The target is a bacterial helix-turn-helix domain protein: MAENWENRKTSPYMRPAEAAEYVRLSVSTLAQMRVEQRGPKYFKAGGRVLYRLSDLEEWVESRIYVGTGSSLPKGASN

Our starting binder is a nanobody, numbered sequentially along its chain: QVQLQESGGGLVQAGGSLRLSCAASGTIFGFFSMGWYRQAPGKERELVASIFRSGRTNYADSVKGRFTISRDNAKNTVYLQMNSLKPEDTAVYYCAVIGLKRLDGLSPDVYWGQGTQVTVSS

The predicted pose of the binder on its target:
Amino acid sequence: MAENWENRKTSPYMRPAEAAEYVRLSVSTLAQMRVEQRGPKYFKAGGRVLYRLSDLEEWVESRIYVGTGSSLPKGASN
Amino acid sequence: QVQLQESGGGLVQAGGSLRLSCAASGTIFGFFSMGWYRQAPGKERELVASIFRSGRTNYADSVKGRFTISRDNAKNTVYLQMNSLKPEDTAVYYCAVIGLKRLDGLSPDVYWGQGTQVTVSS
Repeated sequence: MAENWENRKTSPYMRPAEAAEYVRLSVSTLAQMRVEQRGPKYFKAGGRVLYRLSDLEEWVESRIYVGTGSSLPKGASN
Repeated sequence: QVQLQESGGGLVQAGGSLRLSCAASGTIFGFFSMGWYRQAPGKERELVASIFRSGRTNYADSVKGRFTISRDNAKNTVYLQMNSLKPEDTAVYYCAVIGLKRLDGLSPDVYWGQGTQVTVSS
């Protein structure tokens, strides 16, 4: 009955390995995106790369606009 | 292999309410996000509201305070409660689901519904 969306990991910040798992990318792909200045926003704290949960989620959602250049949904005809 | 069935659209007077539903069927064992987009004639499709598997929600500024997204995980269904409707909310509303499959290809696996018309008369 109650919508319990709180079964997510509660860390607001993720290191690259956690971030990669969360957005379903390989760690190497995520790193290449940083080199190419594309992909989720990230920042450095004390030499470590970190990602905010909200930035990861917003990045994935933004891919719908960019990554949906195809006019057809996967597995469906209009 | 995902099918999305929207319902709940229709004609309503300004100030009124509608509740949209989107039921996902097929081989969705989880999702990264579910949400609603809308497209009015002559305009680009725009995000209205989304809910992520983390539970975090996101709303377009134009609907904050009036629309509420929620989900029922047991039914793989997302809802959009639309209150205080205005004529500018008139659009075809599309359900969208981003699956939990790998995202490291060209784009995420995104599934769209067929759309449901919402018309708000003044």

All structures and binding effects here are computed, not measured.

## P108I

We begin in the binder's CDR3 loop with P108I, and computed binding goes up. Isoleucine rests against target R63, as proline does, but the pose shifts. Binder L100 gains contact with target V23, R24 and V60, while binder I98, L103 and W112 give up contacts. Perhaps removing the rigid proline lets the loop settle differently. We carry P108I forward.

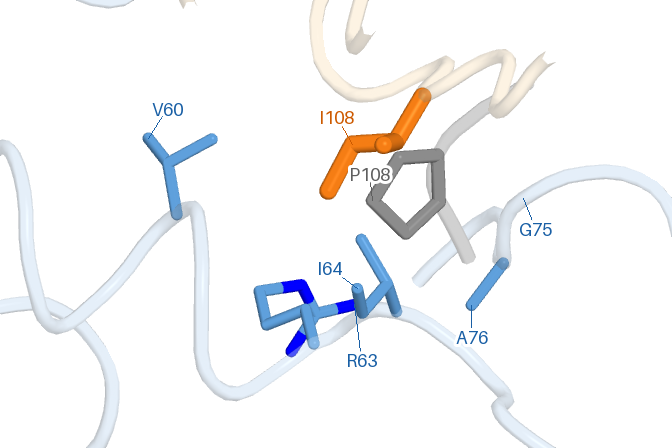
P108I is shown with target V60, R63 and I64, the old side chain in gray, the new in orange and the target's residues in blue. In every panel, a dashed line is a polar contact in that particular model; some don't hold up in repeat predictions, and the text doesn't count them.

## S50T+S54T

In CDR2, S50T+S54T is predicted to weaken binding. Binder position 50 keeps its hydrogen bond to target E61. Position 54, however, leaves target L53 for Y22 and loses its hydrogen bond to E57. That bond is a plausible cause, though we cannot separate the substitutions. Both serines stay.

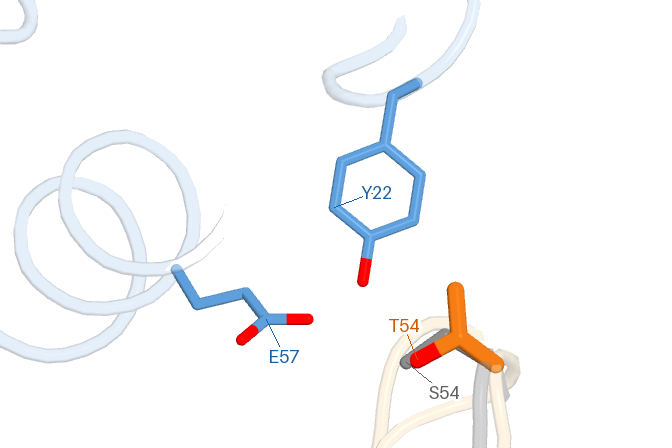
S54T appears with target Y22 and E57, the old binder laid onto the new pose.

## F31Y

F31Y, in CDR1, leaves computed binding about the same. Either ring lies against target W5, and the added hydroxyl appears to find no useful partner. We keep phenylalanine.

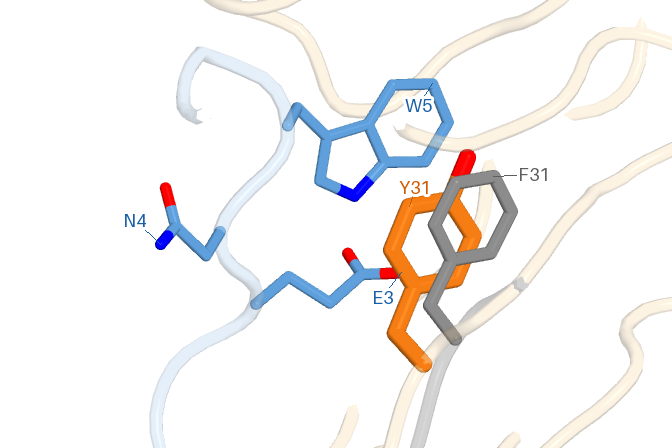
Here is F31Y with target E3, N4 and W5.

## R102S

Back in CDR3, R102S scores level with the best design so far. Arginine leans on target R24, whereas serine only grazes it. Losing contact may be offset by removing a positive charge beside another. Arginine remains.

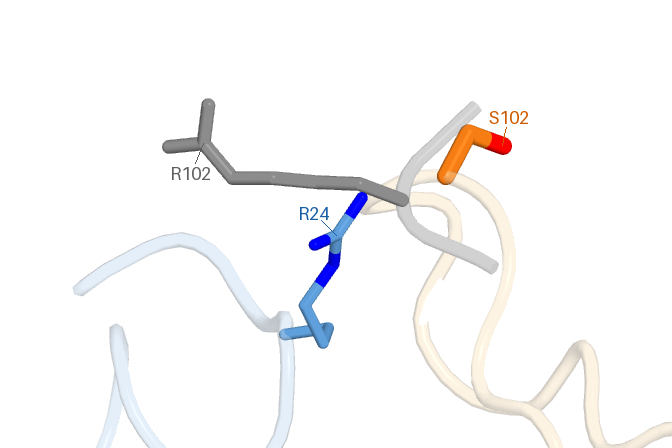
R102S is drawn with target R24.

## I108L

I108L brings a predicted loss. Leucine is an isomer of isoleucine, yet the pose shifts, and this CDR3 side chain moves from target R63 to V23, R24 and V60. Notice that binder L100 loses target V23 and V60 at the same time. The leucines may be competing for one patch, so we keep I108.

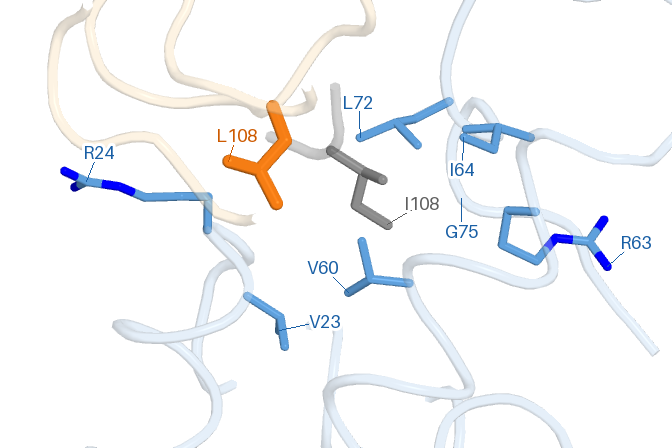
This view shows I108L with target V23, R24, V60 and R63.

## I98Y

With I98Y, near the start of CDR3, computed binding goes down sharply. Isoleucine makes a hydrophobic contact with target I64, while the mutant cannot be placed reliably on the target. The ring may be too bulky, but we have no dependable contacts to check. Isoleucine stays.

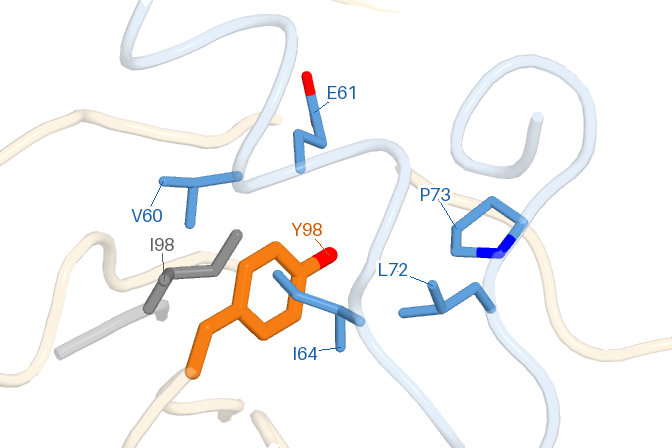
I98Y appears with target V60, E61 and I64.

## K101D

K101D reverses a charge in CDR3, with essentially no predicted change. Lysine sits near target K74, a like charge, and aspartate just brushes target R24. You might expect relief from repulsion to help, but that repulsion seems to cost little. We retain lysine.

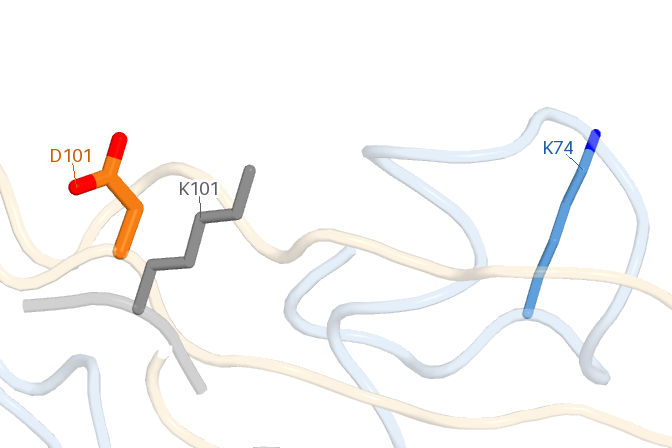
K101D is shown with target K74.

## L106F

The CDR3 mutant L106F scores about even with the best design so far. Leucine touches target W59 and R63. In a shifted pose, phenylalanine keeps both and also reaches target L25. The extra contact brings no evident advantage, and leucine stays.

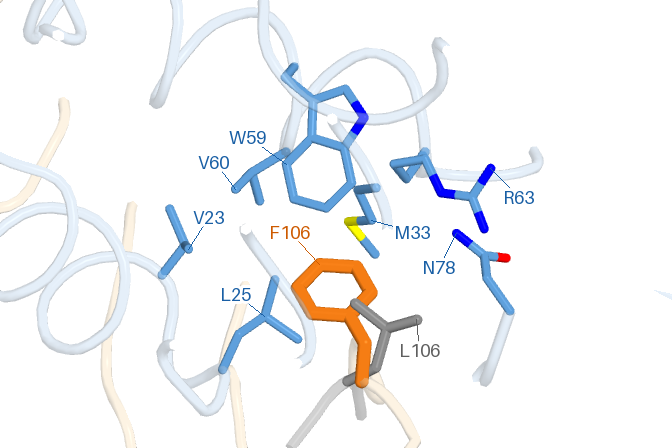
Here is L106F with target L25, W59 and R63.

## L100P

L100P produces a large predicted loss. This CDR3 leucine covers target V23, R24 and V60, and with proline no trustworthy arrangement of the complex emerges. Proline has less reach, restricts the backbone and lacks an amide hydrogen to donate, any of which could matter. We keep leucine.

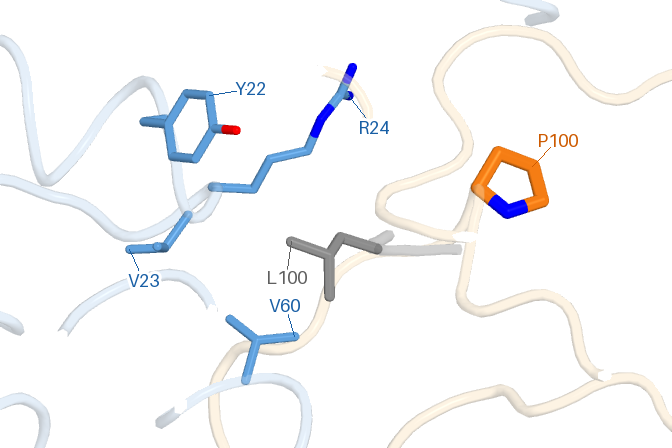
L100P is laid onto the earlier design's pose, with target V23, R24 and V60.

## D109Y

Further along CDR3, D109Y is predicted to weaken binding. Aspartate only skims target K74, and tyrosine finds no lasting partner. As the pose shifts, binder F31 loses target W5, and binder L100 again loses target V23 and V60. The harm therefore looks indirect, and we drop the substitution.

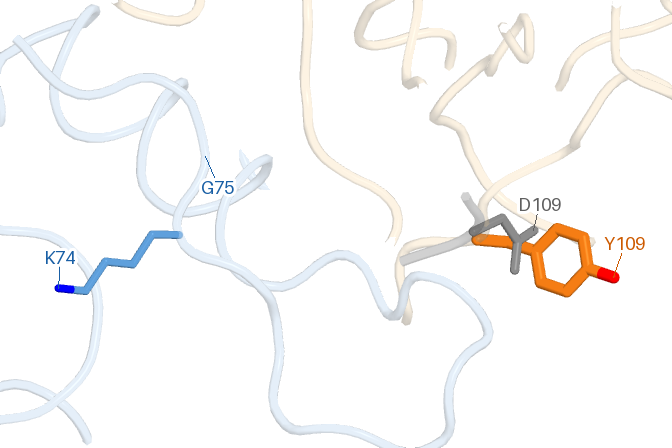
D109Y is drawn with target K74 and G75.

## F32L+N58R

F32L+N58R scores below the best design so far. In CDR1, phenylalanine contacts target Y22, E57 and V60, while leucine keeps V60 and turns to V23 and R24. In CDR2, arginine replaces a hydrogen bond to target E61 with a salt bridge. The binder shifts, gaining hydrogen bonds to target E21 and Y22 but losing contacts with W5. Either substitution could be responsible, and neither is kept.

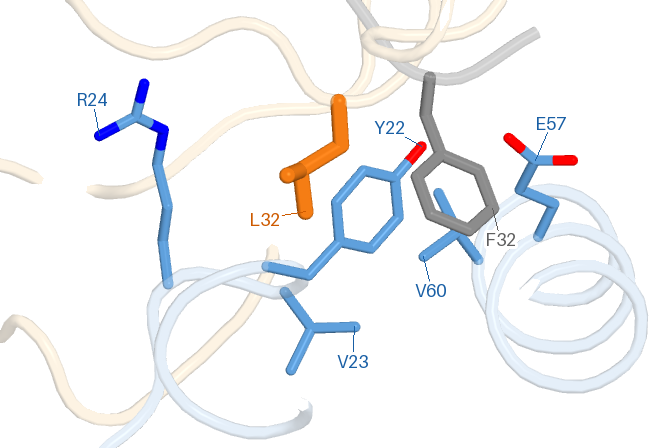
F32L appears with target Y22, V23, R24, E57 and V60.

## L103G+G105T

L103G+G105T, both in CDR3, gives a large predicted gain. Binder L103 has no stable partner, whereas glycine forms a hydrogen bond with target R24, backbone to backbone. Position 105 stays marginal, brushing target R24 and L25 before and only L25 after.

In the shifted pose, binder R102 gains a salt bridge to target E21, and binder L106 reaches target V60, although binder V110 and W112 lose contacts. Glycine's flexibility may allow this fit, but this mutant alone cannot assign credit. We carry both substitutions forward.

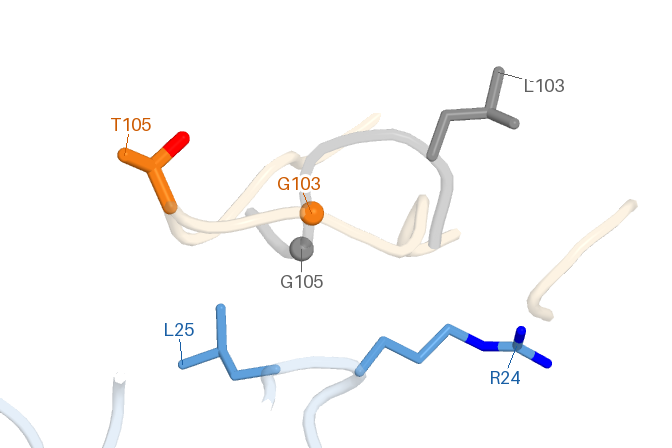
L103G+G105T is shown with target R24 and L25, the old binder laid onto the new pose.

## G103Q

G103Q sends computed binding down steeply. The backbone hydrogen bond to target R24 survives, but the pose moves, separating binder L106 from target V60 and binder W112 from target V66. Because binder T105 is unchanged, glycine itself matters here, probably through the loop shape it permits and not just that bond. Glycine stays.

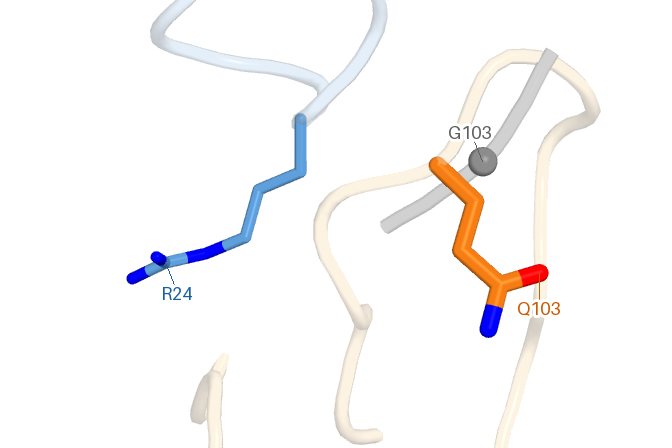
Here is G103Q with target R24.

## L106W

L106W comes out as a predicted loss. Like leucine, tryptophan touches target W59 and R63. It adds target L25 and a hydrogen bond to the V23 backbone, but gives up V60 as the pose shifts. Since phenylalanine is tolerated in the earlier loop, tryptophan may exceed the available room. We keep leucine.

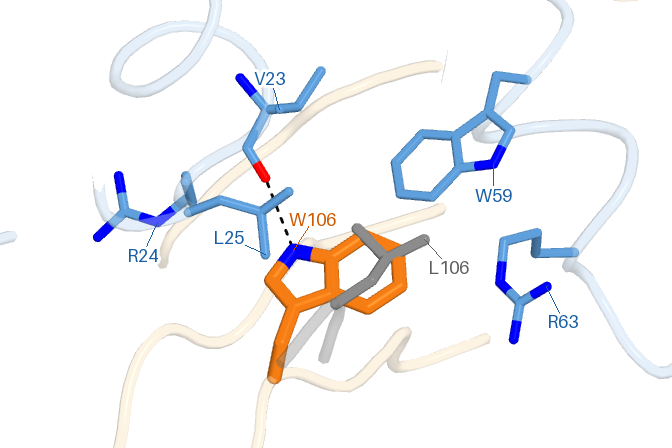
L106W appears with target V23, L25, W59 and R63, the old binder laid onto the new pose.

## F52T

In CDR2, F52T is predicted to weaken binding. The ring spans target E57 and E61, while threonine reaches only E57, adding a hydrogen bond. Binder L47 and S50 also lose target E61, although binder R56 gains a salt bridge to it. A broad ring seems to suit these glutamates, whose side chains offer nonpolar carbon as well as charge. Phenylalanine remains.

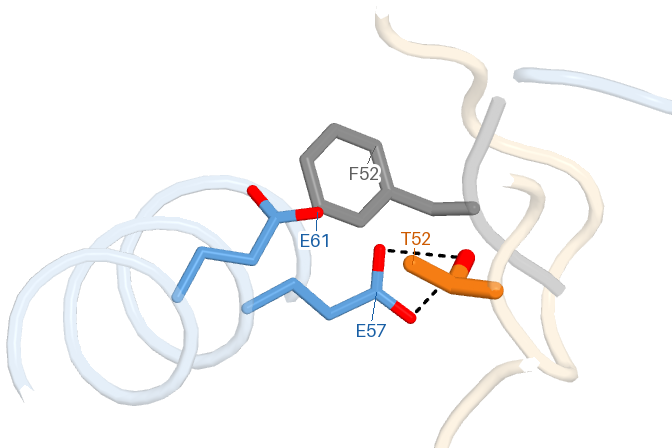
F52T is drawn with target E57 and E61.

## R53I+S107Q

R53I+S107Q scores far below the best design so far. In CDR2, arginine lies against target Y22, near the like charge of R24, whereas isoleucine meets target R8 and T10. The binder shifts, and its F32 loses target Y22 and E57. CDR3 position 107 has no persistent contact either way, so suspicion falls on R53I, without proof. We keep neither.

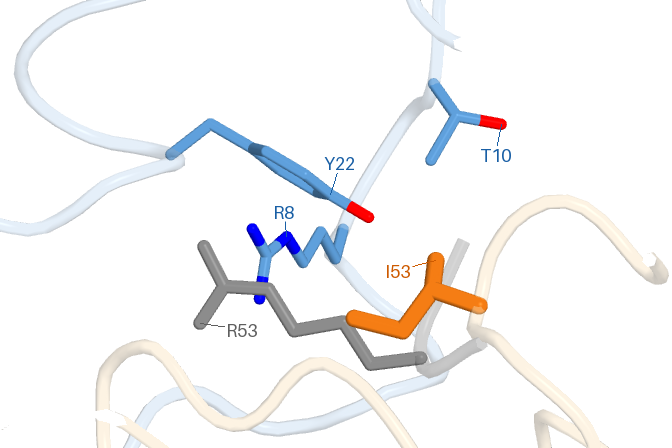
This view shows R53I with target R8, T10 and Y22.

## N58R+I98V

N58R+I98V makes little difference to computed binding. Arginine trades asparagine's hydrogen bond to target E61 for salt bridges with E58 and E61. Valine, like isoleucine, touches target I64, which binder V110 now regains. The substitutions may each be neutral, or they may cancel. This hints that F32L explains the earlier loss with N58R, though the backgrounds differ. Neither substitution is adopted.

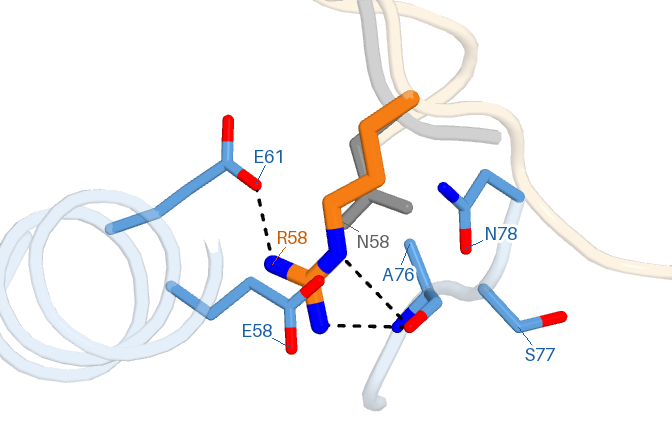
N58R is shown with target E58 and E61.

## The design and its lessons

The best design overall is P108I+L103G+G105T, a large predicted gain over the start: QVQLQESGGGLVQAGGSLRLSCAASGTIFGFFSMGWYRQAPGKERELVASIFRSGRTNYADSVKGRFTISRDNAKNTVYLQMNSLKPEDTAVYYCAVIGLKRGDTLSIDVYWGQGTQVTVSS

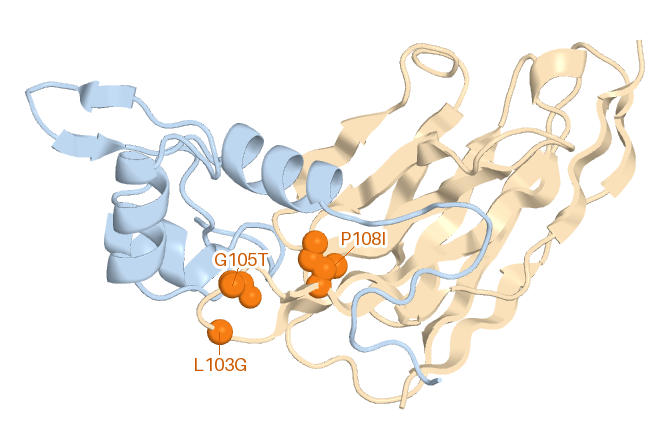
The whole final complex has the target in pale blue, the binder in pale orange and the side chains that differ from the start as orange spheres.

So what does this target want? The predictions favor aliphatic CDR3 side chains over its hydrophobic surface: binder I98 on target I64, L100 on target V23 and V60, L106 on target W59 and V60, and I108 on target R63 and I64. They favor glycine at binder position 103, here accompanied by T105, with its backbone bonded to target R24.

On the target's acidic helix, they favor retaining the binder's aromatic F32 and F52, with S50, S54, R56 and N58 as polar partners for target E57, E58 and E61. Binder F32 and R53 are best left against target Y22.

They disfavor proline at binder position 100, leucine at 108, glutamine at 103, tyrosine at 98 or 109, and tryptophan at 106. An added hydrogen bond or salt bridge is no guarantee of a predicted gain, so always check what the rest of the interface gives up for it.